User: The target is the S1 motif domain-containing protein from Actinomycetes, and both starting sequences are below.
Target: MSEQTLAAGDVITATVTKAVPFGVLVECAGVPGLVRGMAADPGVELRVRVVEYDAAQQRFSATRE
Starting antibody Fv: VH: QVQLQESGPGLVEPSGTLSLTCAVSGGSVSGWYFLTWVRQTPGTGLEWIGEIIVDIGANYNPSLKSRVTISVDKSKNQFSLKLSSVIAADTAAYYCARALSIHAYFAYWGQGTLVTVSS VL: DIQMTQSPSSLSASVGDRVSITCRASQNIKKQLNWYQQKPGKAPKLLINAASKLQSGVPSRVSGSGSGTDFTLTISSLQSEDFATYYCQQDFGILITFGQGTKVEIK
Residues are numbered sequentially along each chain. Every structure and every better-or-worse call here comes from computation, not from a measured affinity. The first mutant carries three substitutions: VH S30->E, VH I56->E and VL Q32->L. What did the old residues do, and how does it fare?

Reply: VH S30, in CDR-H1, sits at the edge, only grazing target Q57 and R59. VH I56, in CDR-H2, lies against target F22 and L34, and VL Q32, in CDR-L1, rests on target P42. The mutant is predicted to bind better than the starting design, so all three substitutions are carried forward. In the model, VH E56 keeps both hydrophobic contacts and adds a salt bridge with target R36, while VH D55 loses its own with target R59. VL L32 still covers P42, and VH E30 has no lasting contact. A likely reason is that a negative charge suits this arginine-bearing surface, though the three changes aren't separated.

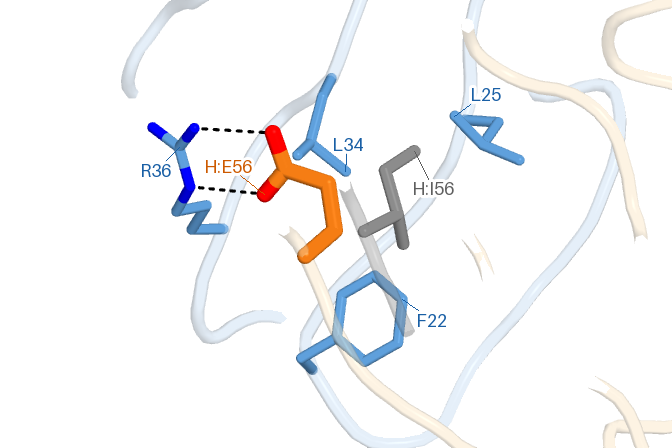
VH I56->E, with target F22, L25, L34 and R36; the old side chain is gray, the new one orange and the target's residues blue. These views use one predicted model apiece and draw its polar contacts as dashes; some don't hold up in repeat predictions, and the text doesn't count them.

User: Next, from that design, VH A58->G and VL K30->G. What is being trimmed?

Reply: VH A58, in CDR-H2, makes slight contact with target P21 and F22. VL K30, in CDR-L1, uses its side chain to hydrogen-bond the backbone of target P42. A large predicted loss follows, and the best design so far stays as it was. VL G30 reaches nothing, VH G58 still brushes P21, and the backbone hydrogen bond from VH I102 to target T17 disappears too. Glycine has no side chain to replace the lysine's bond, which probably contributes.

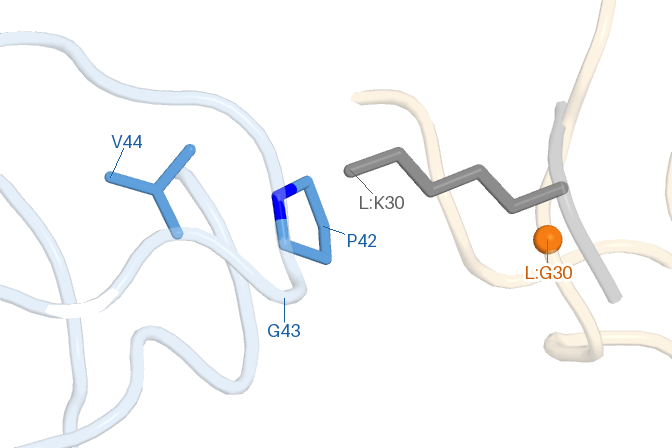
VL K30->G, with target P42, G43 and V44.

User: Now take VH F34->A together with VH E56->I. What do those two positions hold?

Reply: VH F34, in CDR-H1, packs against target K18, V20 and L25. VH E56 covers F22 and L34 and pairs with R36. This mutant is predicted to bind far worse, and it isn't kept. The model no longer places the antibody with confidence, so there are no new contacts to read. Losing a large aromatic side chain from a hydrophobic patch is one plausible cause, but E56->I came with it.

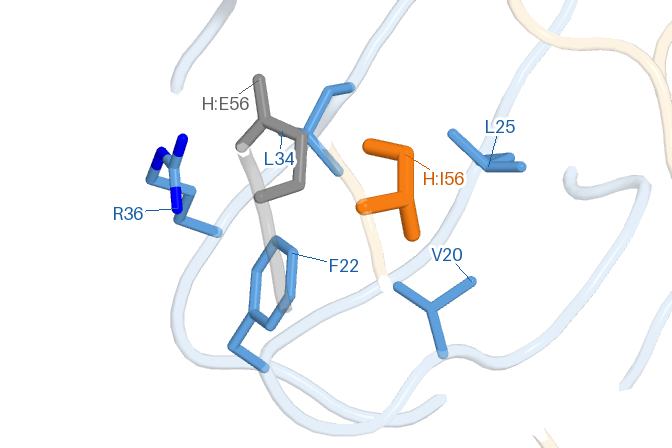
VH E56->I, with target V20, F22, L25, L34 and R36.

User: What if VH E56->I is paired with VH H103->R instead, leaving F34 alone?

Reply: The glutamate's contacts are those just described; VH H103, in CDR-H3, packs on target T17. The pair is predicted to be tolerated, with binding about unchanged, and the best design so far stands. VH I56 still covers F22 and L34, and though its salt bridge is gone, VH D55 regains one with R59. VH R103 only skims T17, and VL I94 loses its backbone hydrogen bond to K18. One charge pair may be making up for the other. That also makes F34->A the likelier source of the previous loss.

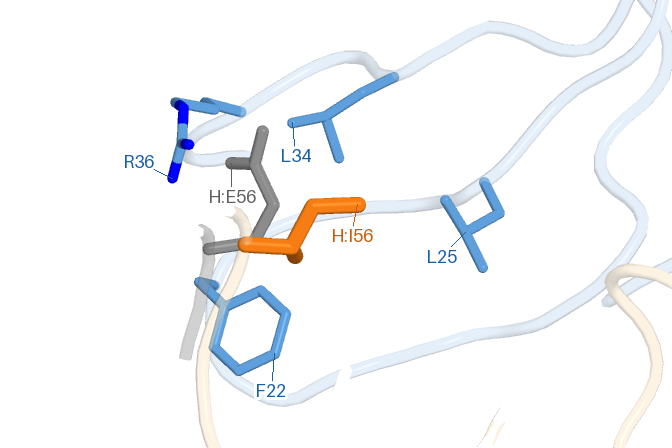
VH E56->I, with target F22, L25, L34 and R36.

User: The next mutant has VH N59->H and VL F92->W, two changes to larger rings. What were the old residues touching?

Reply: VH N59, in CDR-H2, packs on target P21, and VL F92, in CDR-L3, on target D41 and P42. The combination is predicted to bind worse, so neither is adopted. Both new side chains touch the same target residues as before. The damage shows elsewhere: VH I102 loses its backbone bond to T17, VL I94 its backbone bond to K18, and VL K30 its bond to the backbone of P42. Perhaps the added bulk shifts the loops slightly.

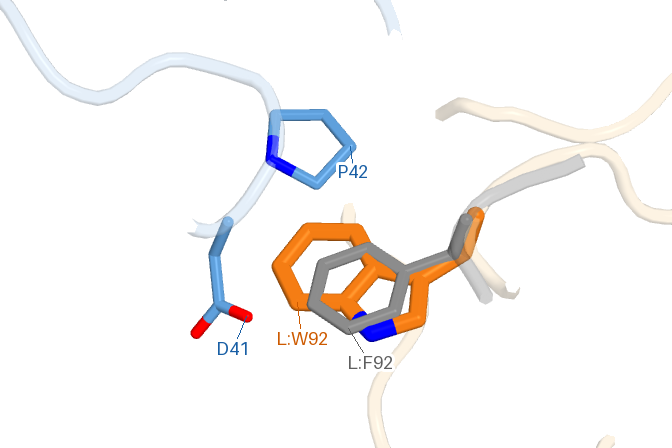
VL F92->W, with target D41 and P42.

User: How about VH F34->P with VH I102->V?

Reply: VH F34 fills the K18, V20 and L25 patch. VH I102, in CDR-H3, packs on target T17, L25 and P32 and gives T17 a backbone hydrogen bond. Here the prediction is a large loss, with no trustworthy placement of the antibody, and the best design so far remains. Proline is smaller than phenylalanine and has no aromatic ring, so the patch is probably poorly filled. What I102->V does by itself can't be told from this mutant.

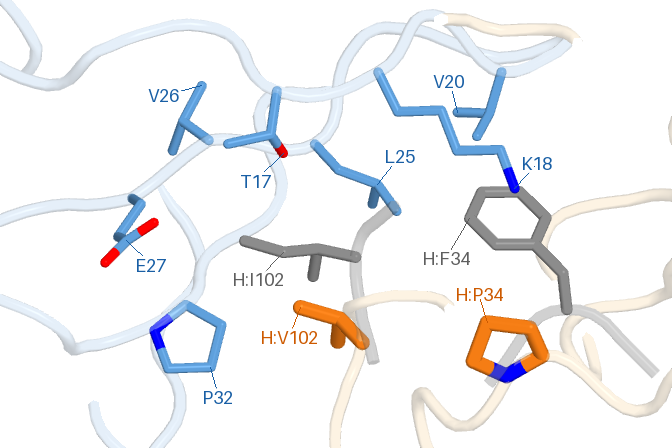
VH I102->V and VH F34->P, with target T17, K18, V20, L25, V26, E27 and P32.

User: Then VH I102->L, VH H103->S and VL I94->F, all at once?

Reply: The two VH residues meet T17, with I102 also reaching L25 and P32. VL I94, in CDR-L3, packs on target A19, V20 and P21 and makes a backbone hydrogen bond to K18. Together the three are predicted to be severely damaging and are dropped. VH L102 keeps only P32 and loses the bond to T17; VH S103 hardly meets T17. VL F94 holds its packing but not its backbone bond. Leucine's different shape may fit this spot less well, though the other two changes could share the blame.

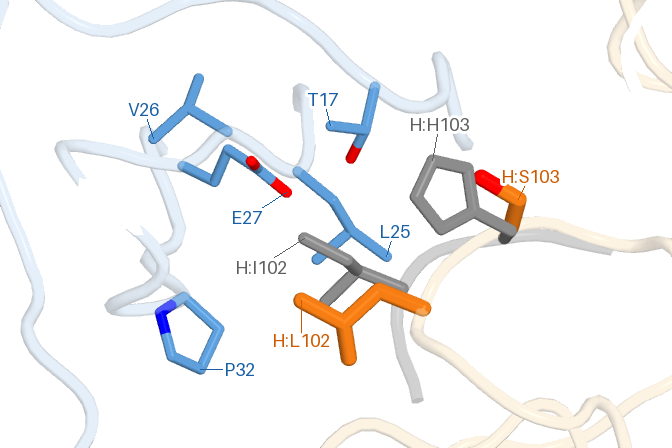
VH I102->L and VH H103->S, with target T17, L25, V26, E27 and P32.

User: And VH W32->V with VL D91->Q?

Reply: VH W32, in CDR-H1, spreads over target L25, P32, G33, L34 and R59, while VL D91, in CDR-L3, is only marginally close to K18. The mutant is predicted to bind far worse, leaving the best design so far in place. The antibody settles in a different pose, where VH V32 packs on R59 and makes a backbone hydrogen bond to Q57, and VL Q91 lies near R36. Valine is much smaller than tryptophan and likely can't cover the same surface.

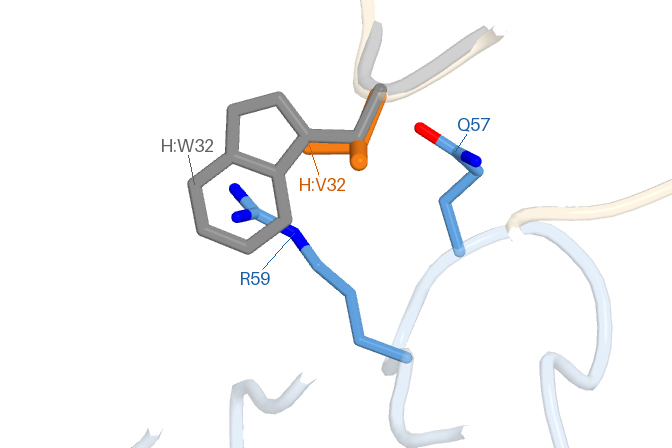
VH W32->V, with target Q57 and R59 and the old binder laid onto the new pose.

User: Next comes VH I102->V again, this time with VH H103->R.

Reply: As before, VH I102 packs on T17, L25 and P32 with a backbone bond to T17, and H103 packs on T17. The pair is predicted to be advantageous, and both substitutions join the best design so far. VH V102 keeps every one of those contacts and adds E27; VH R103 still packs on T17, and VH W32 gains F60. Valine evidently can fit here when F34 is intact. Arginine's positive charge may also suit the neighbourhood of E27, but no direct contact shows it.

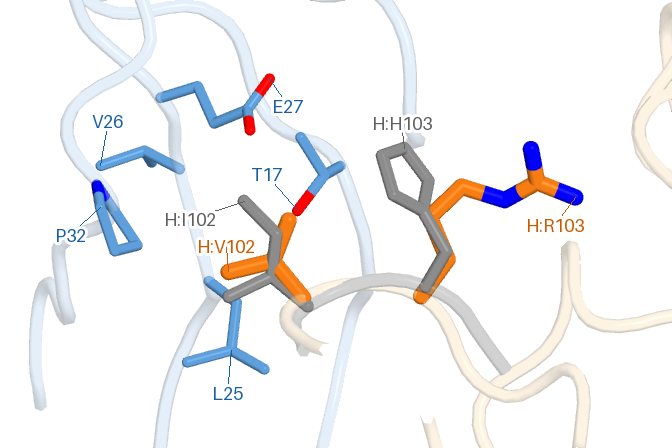
VH I102->V and VH H103->R, with target T17, L25, V26, E27 and P32.

User: On that new background, what about VH G57->M and VL F92->I?

Reply: VH G57, in CDR-H2, lightly touches target F22; VL F92 packs on D41 and P42. A large loss is predicted, and both are left out. VH M57 does gain packing on P21 and F22, but VH E56 comes off L34 and VL I94 loses its backbone bond to K18. VL I92 keeps P42 and gives up D41. The long methionine may crowd its neighbours, and isoleucine lacks the aromatic ring; the mutant doesn't say which matters more.

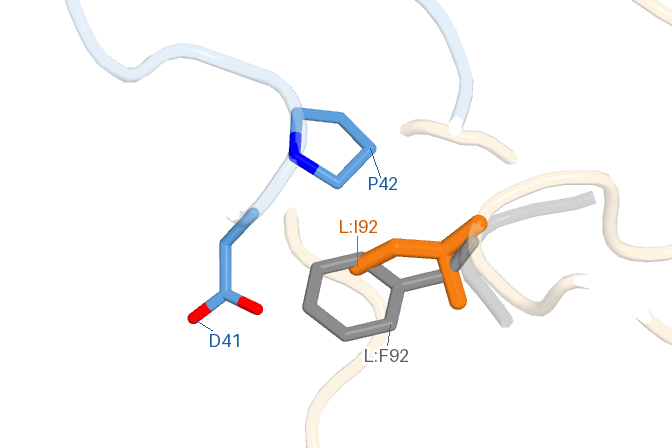
VL F92->I, with target D41 and P42.

User: Try VH E30->P, VL F92->Y and VL G93->T.

Reply: VH E30 merely approaches Q57. VL F92 sits on D41 and P42, and VL G93, also in CDR-L3, offers a backbone hydrogen bond to K18. This triple is predicted to bind far worse, so the design is unchanged. Yet VL Y92 packs on P42 and hydrogen-bonds D41, VL T93 keeps its backbone bond, and VH I53 newly packs on V20. The one listed loss is VL I94's backbone bond to K18. That seems too little to explain so large a drop.

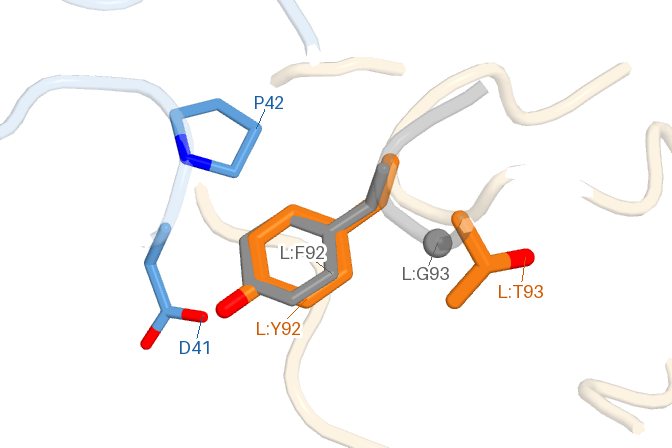
VL F92->Y and VL G93->T, with target D41 and P42.

User: Now VH V102->L with VL I94->F?

Reply: VH V102 packs on T17, L25, E27 and P32 and bonds to T17 through its backbone; VL I94 packs on A19, V20 and P21 and does the same to K18. The outcome is a large predicted loss, and neither is carried forward. The model finds no reliable placement. Leucine at VH 102 and phenylalanine at VL 94 have now appeared together in two heavy losses, so at least one probably fits badly, but they haven't been separated.

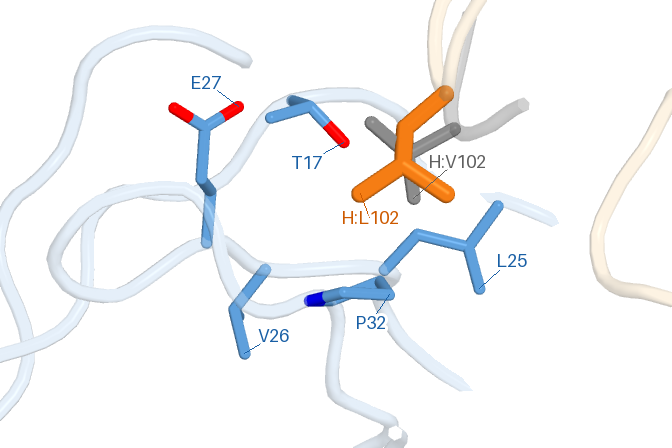
VH V102->L, with target T17, L25, V26, E27 and P32.

User: What about VH G31->P and VH R103->F?

Reply: VH G31, in CDR-H1, just reaches R59, and VH R103 packs on T17. The mutant is predicted to be strongly damaging and is set aside. Oddly, VH P31 stays near R59, while VH F103 packs on both T17 and E27. The contacts don't account for the loss. Proline's rigidity in CDR-H1 is a possible factor, no more than that.

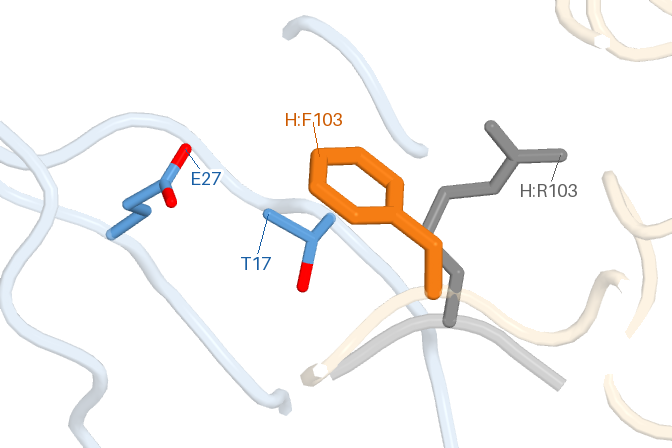
VH R103->F, with target T17 and E27.

User: Then VH F34->P with VH V102->I, which restores the original residue at 102?

Reply: VH F34 still holds K18, V20 and L25, and V102 has its T17-centred contacts. Far worse binding is predicted, and the best design so far stays put. The antibody moves to another pose: VH P34 touches nothing lasting, while VH I102 packs on F60 and S61 and makes a backbone hydrogen bond to D54. Since isoleucine served at 102 in the starting design, the loss of the aromatic ring at 34 is the likelier culprit.

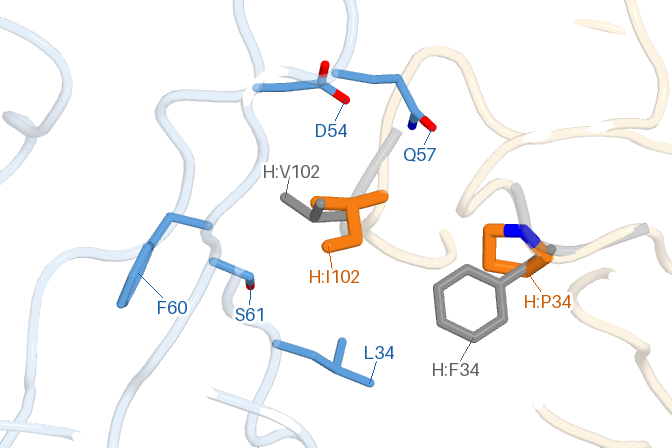
VH V102->I and VH F34->P, with target L34, D54, Q57, F60 and S61 and the old binder laid onto the new pose.

User: And VH F34->P combined with VL I94->Y?

Reply: The phenylalanine's patch is the same, and VL I94 covers A19, V20 and P21 with its backbone bond to K18. This one is predicted to bind worse, and it isn't adopted. The pose shifts again. VL Y94 finds plenty to touch there: it packs on F22, G23, G37 and M38, its side chain hydrogen-bonds the backbones of M38 and A39, and its own backbone bonds to R36. VH P34 contacts nothing steadily. The new tyrosine contacts apparently don't make up for the abandoned site.

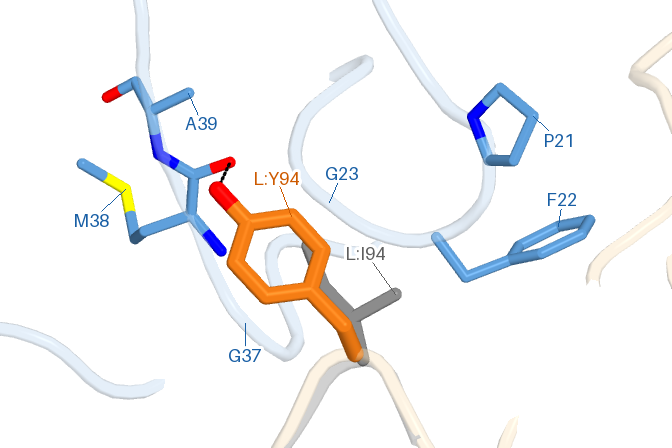
VL I94->Y, with target P21, F22, G23, G37, M38 and A39 and the old binder laid onto the new pose.

User: Suppose position 34 stays aromatic: VH F34->W, with VH S101->Y and VH R103->T.

Reply: VH F34 packs on K18, V20 and L25, R103 on T17, and S101, in CDR-H3, on nothing lasting. Even so, a large loss is predicted, and all three are rejected. VH W34 touches the same three residues, but T103 loses T17 and Y101 finds no partner. Around them, VH W32 comes off L25, VH I53 comes off F22, and VL I94 loses its backbone bond to K18. Extra bulk may be disturbing the neighbours, though which substitution does so is unresolved.

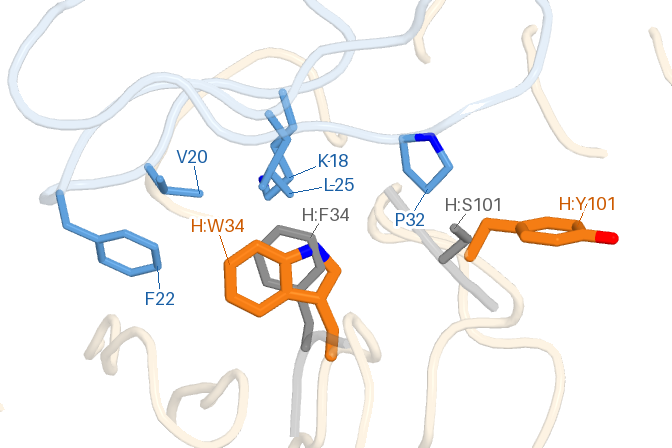
VH F34->W and VH S101->Y, with target K18, V20, F22, L25 and P32.

User: Next, VH W32->L and VL F92->Y.

Reply: VH W32 now packs on L25, G33, L34, R59 and F60; VL F92 is on D41 and P42. The mutant is predicted to bind better, and both substitutions enter the best design so far. VH L32 packs on L25, P32, G33 and R59, and VL Y92 keeps both of its contacts. VH E56 gains a salt bridge with R59 and a backbone hydrogen bond to R36. Leucine probably stays hydrophobic and large enough while giving its surroundings more room, but the credit can't be divided between the two.

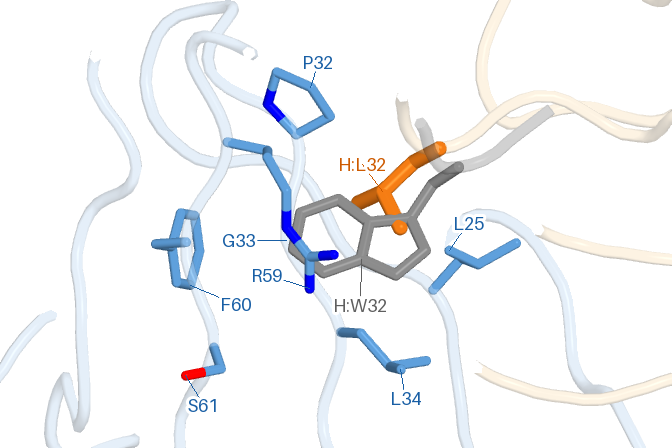
VH W32->L, with target L25, P32, G33, L34, R59, F60 and S61.

User: From there, VH L32->I, VL Y92->A and VL G93->T?

Reply: VH L32 covers L25, P32, G33 and R59, VL Y92 covers D41 and P42, and VL G93 bonds to K18 through its backbone. The three together are predicted to be badly damaging, so none is kept. No dependable pose emerges. Alanine is far smaller than tyrosine and likely leaves P42 poorly covered, though the other two changes may matter as well.

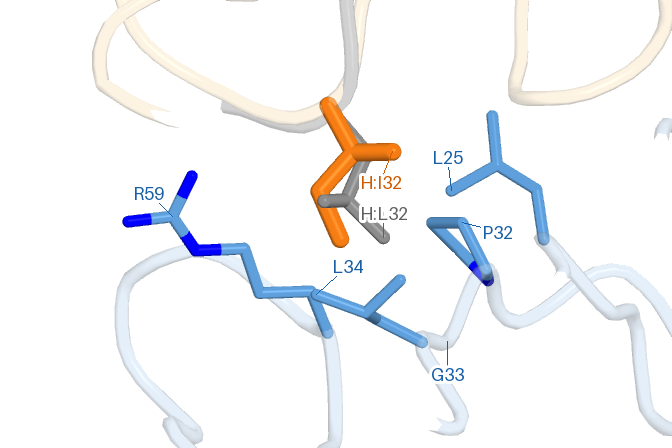
VH L32->I, with target L25, P32, G33, L34 and R59.

User: So which design is the best overall?

Reply: It is the one with VH W32->L and VL F92->Y added. Against the starting design it carries VH S30->E, W32->L, I56->E, I102->V and H103->R, plus VL Q32->L and F92->Y, and it is predicted to bind far better.
Best design: VH: QVQLQESGPGLVEPSGTLSLTCAVSGGSVEGLYFLTWVRQTPGTGLEWIGEIIVDEGANYNPSLKSRVTISVDKSKNQFSLKLSSVIAADTAAYYCARALSVRAYFAYWGQGTLVTVSS VL: DIQMTQSPSSLSASVGDRVSITCRASQNIKKLLNWYQQKPGKAPKLLINAASKLQSGVPSRVSGSGSGTDFTLTISSLQSEDFATYYCQQDYGILITFGQGTKVEIK

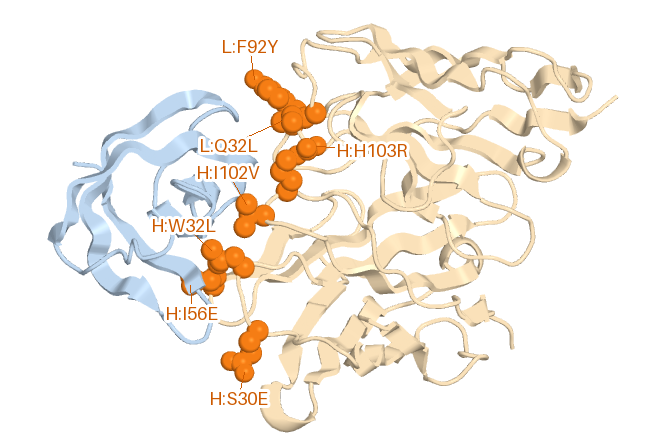
The whole final complex, with the target pale blue, the binder pale orange and the side chains that differ from the start shown as orange spheres.

User: What does this target want from a binder, then?

Reply: The predictions favor a hydrophobic core ringed by polar contacts. VH 34 wants phenylalanine against K18, V20 and L25: every mutant that replaces it loses, even with tryptophan, though always alongside other changes. VH 32 favors leucine, with tryptophan also workable; valine and isoleucine appear only in losing combinations. At VH 102, valine or isoleucine suits T17, L25 and P32, while leucine is best avoided.

On the VL side, keep a ring at 92 over D41 and P42, with tyrosine or phenylalanine the safest choices. Isoleucine at 94 suits A19, V20 and P21, leucine at 32 covers P42, and lysine at 30 is worth keeping for its bond to P42's backbone. Glycine at 93 is prudent, since threonine appears only in heavy losses.

Near R36 and R59, an acidic residue at VH 56 is reasonable but not proven essential, because isoleucine there was tolerated alongside H103->R. Finally, be wary of proline in CDR-H1 and of added bulk in CDR-H2: new contacts alone don't ensure a better prediction, especially when the backbone bonds to T17 and K18 are lost.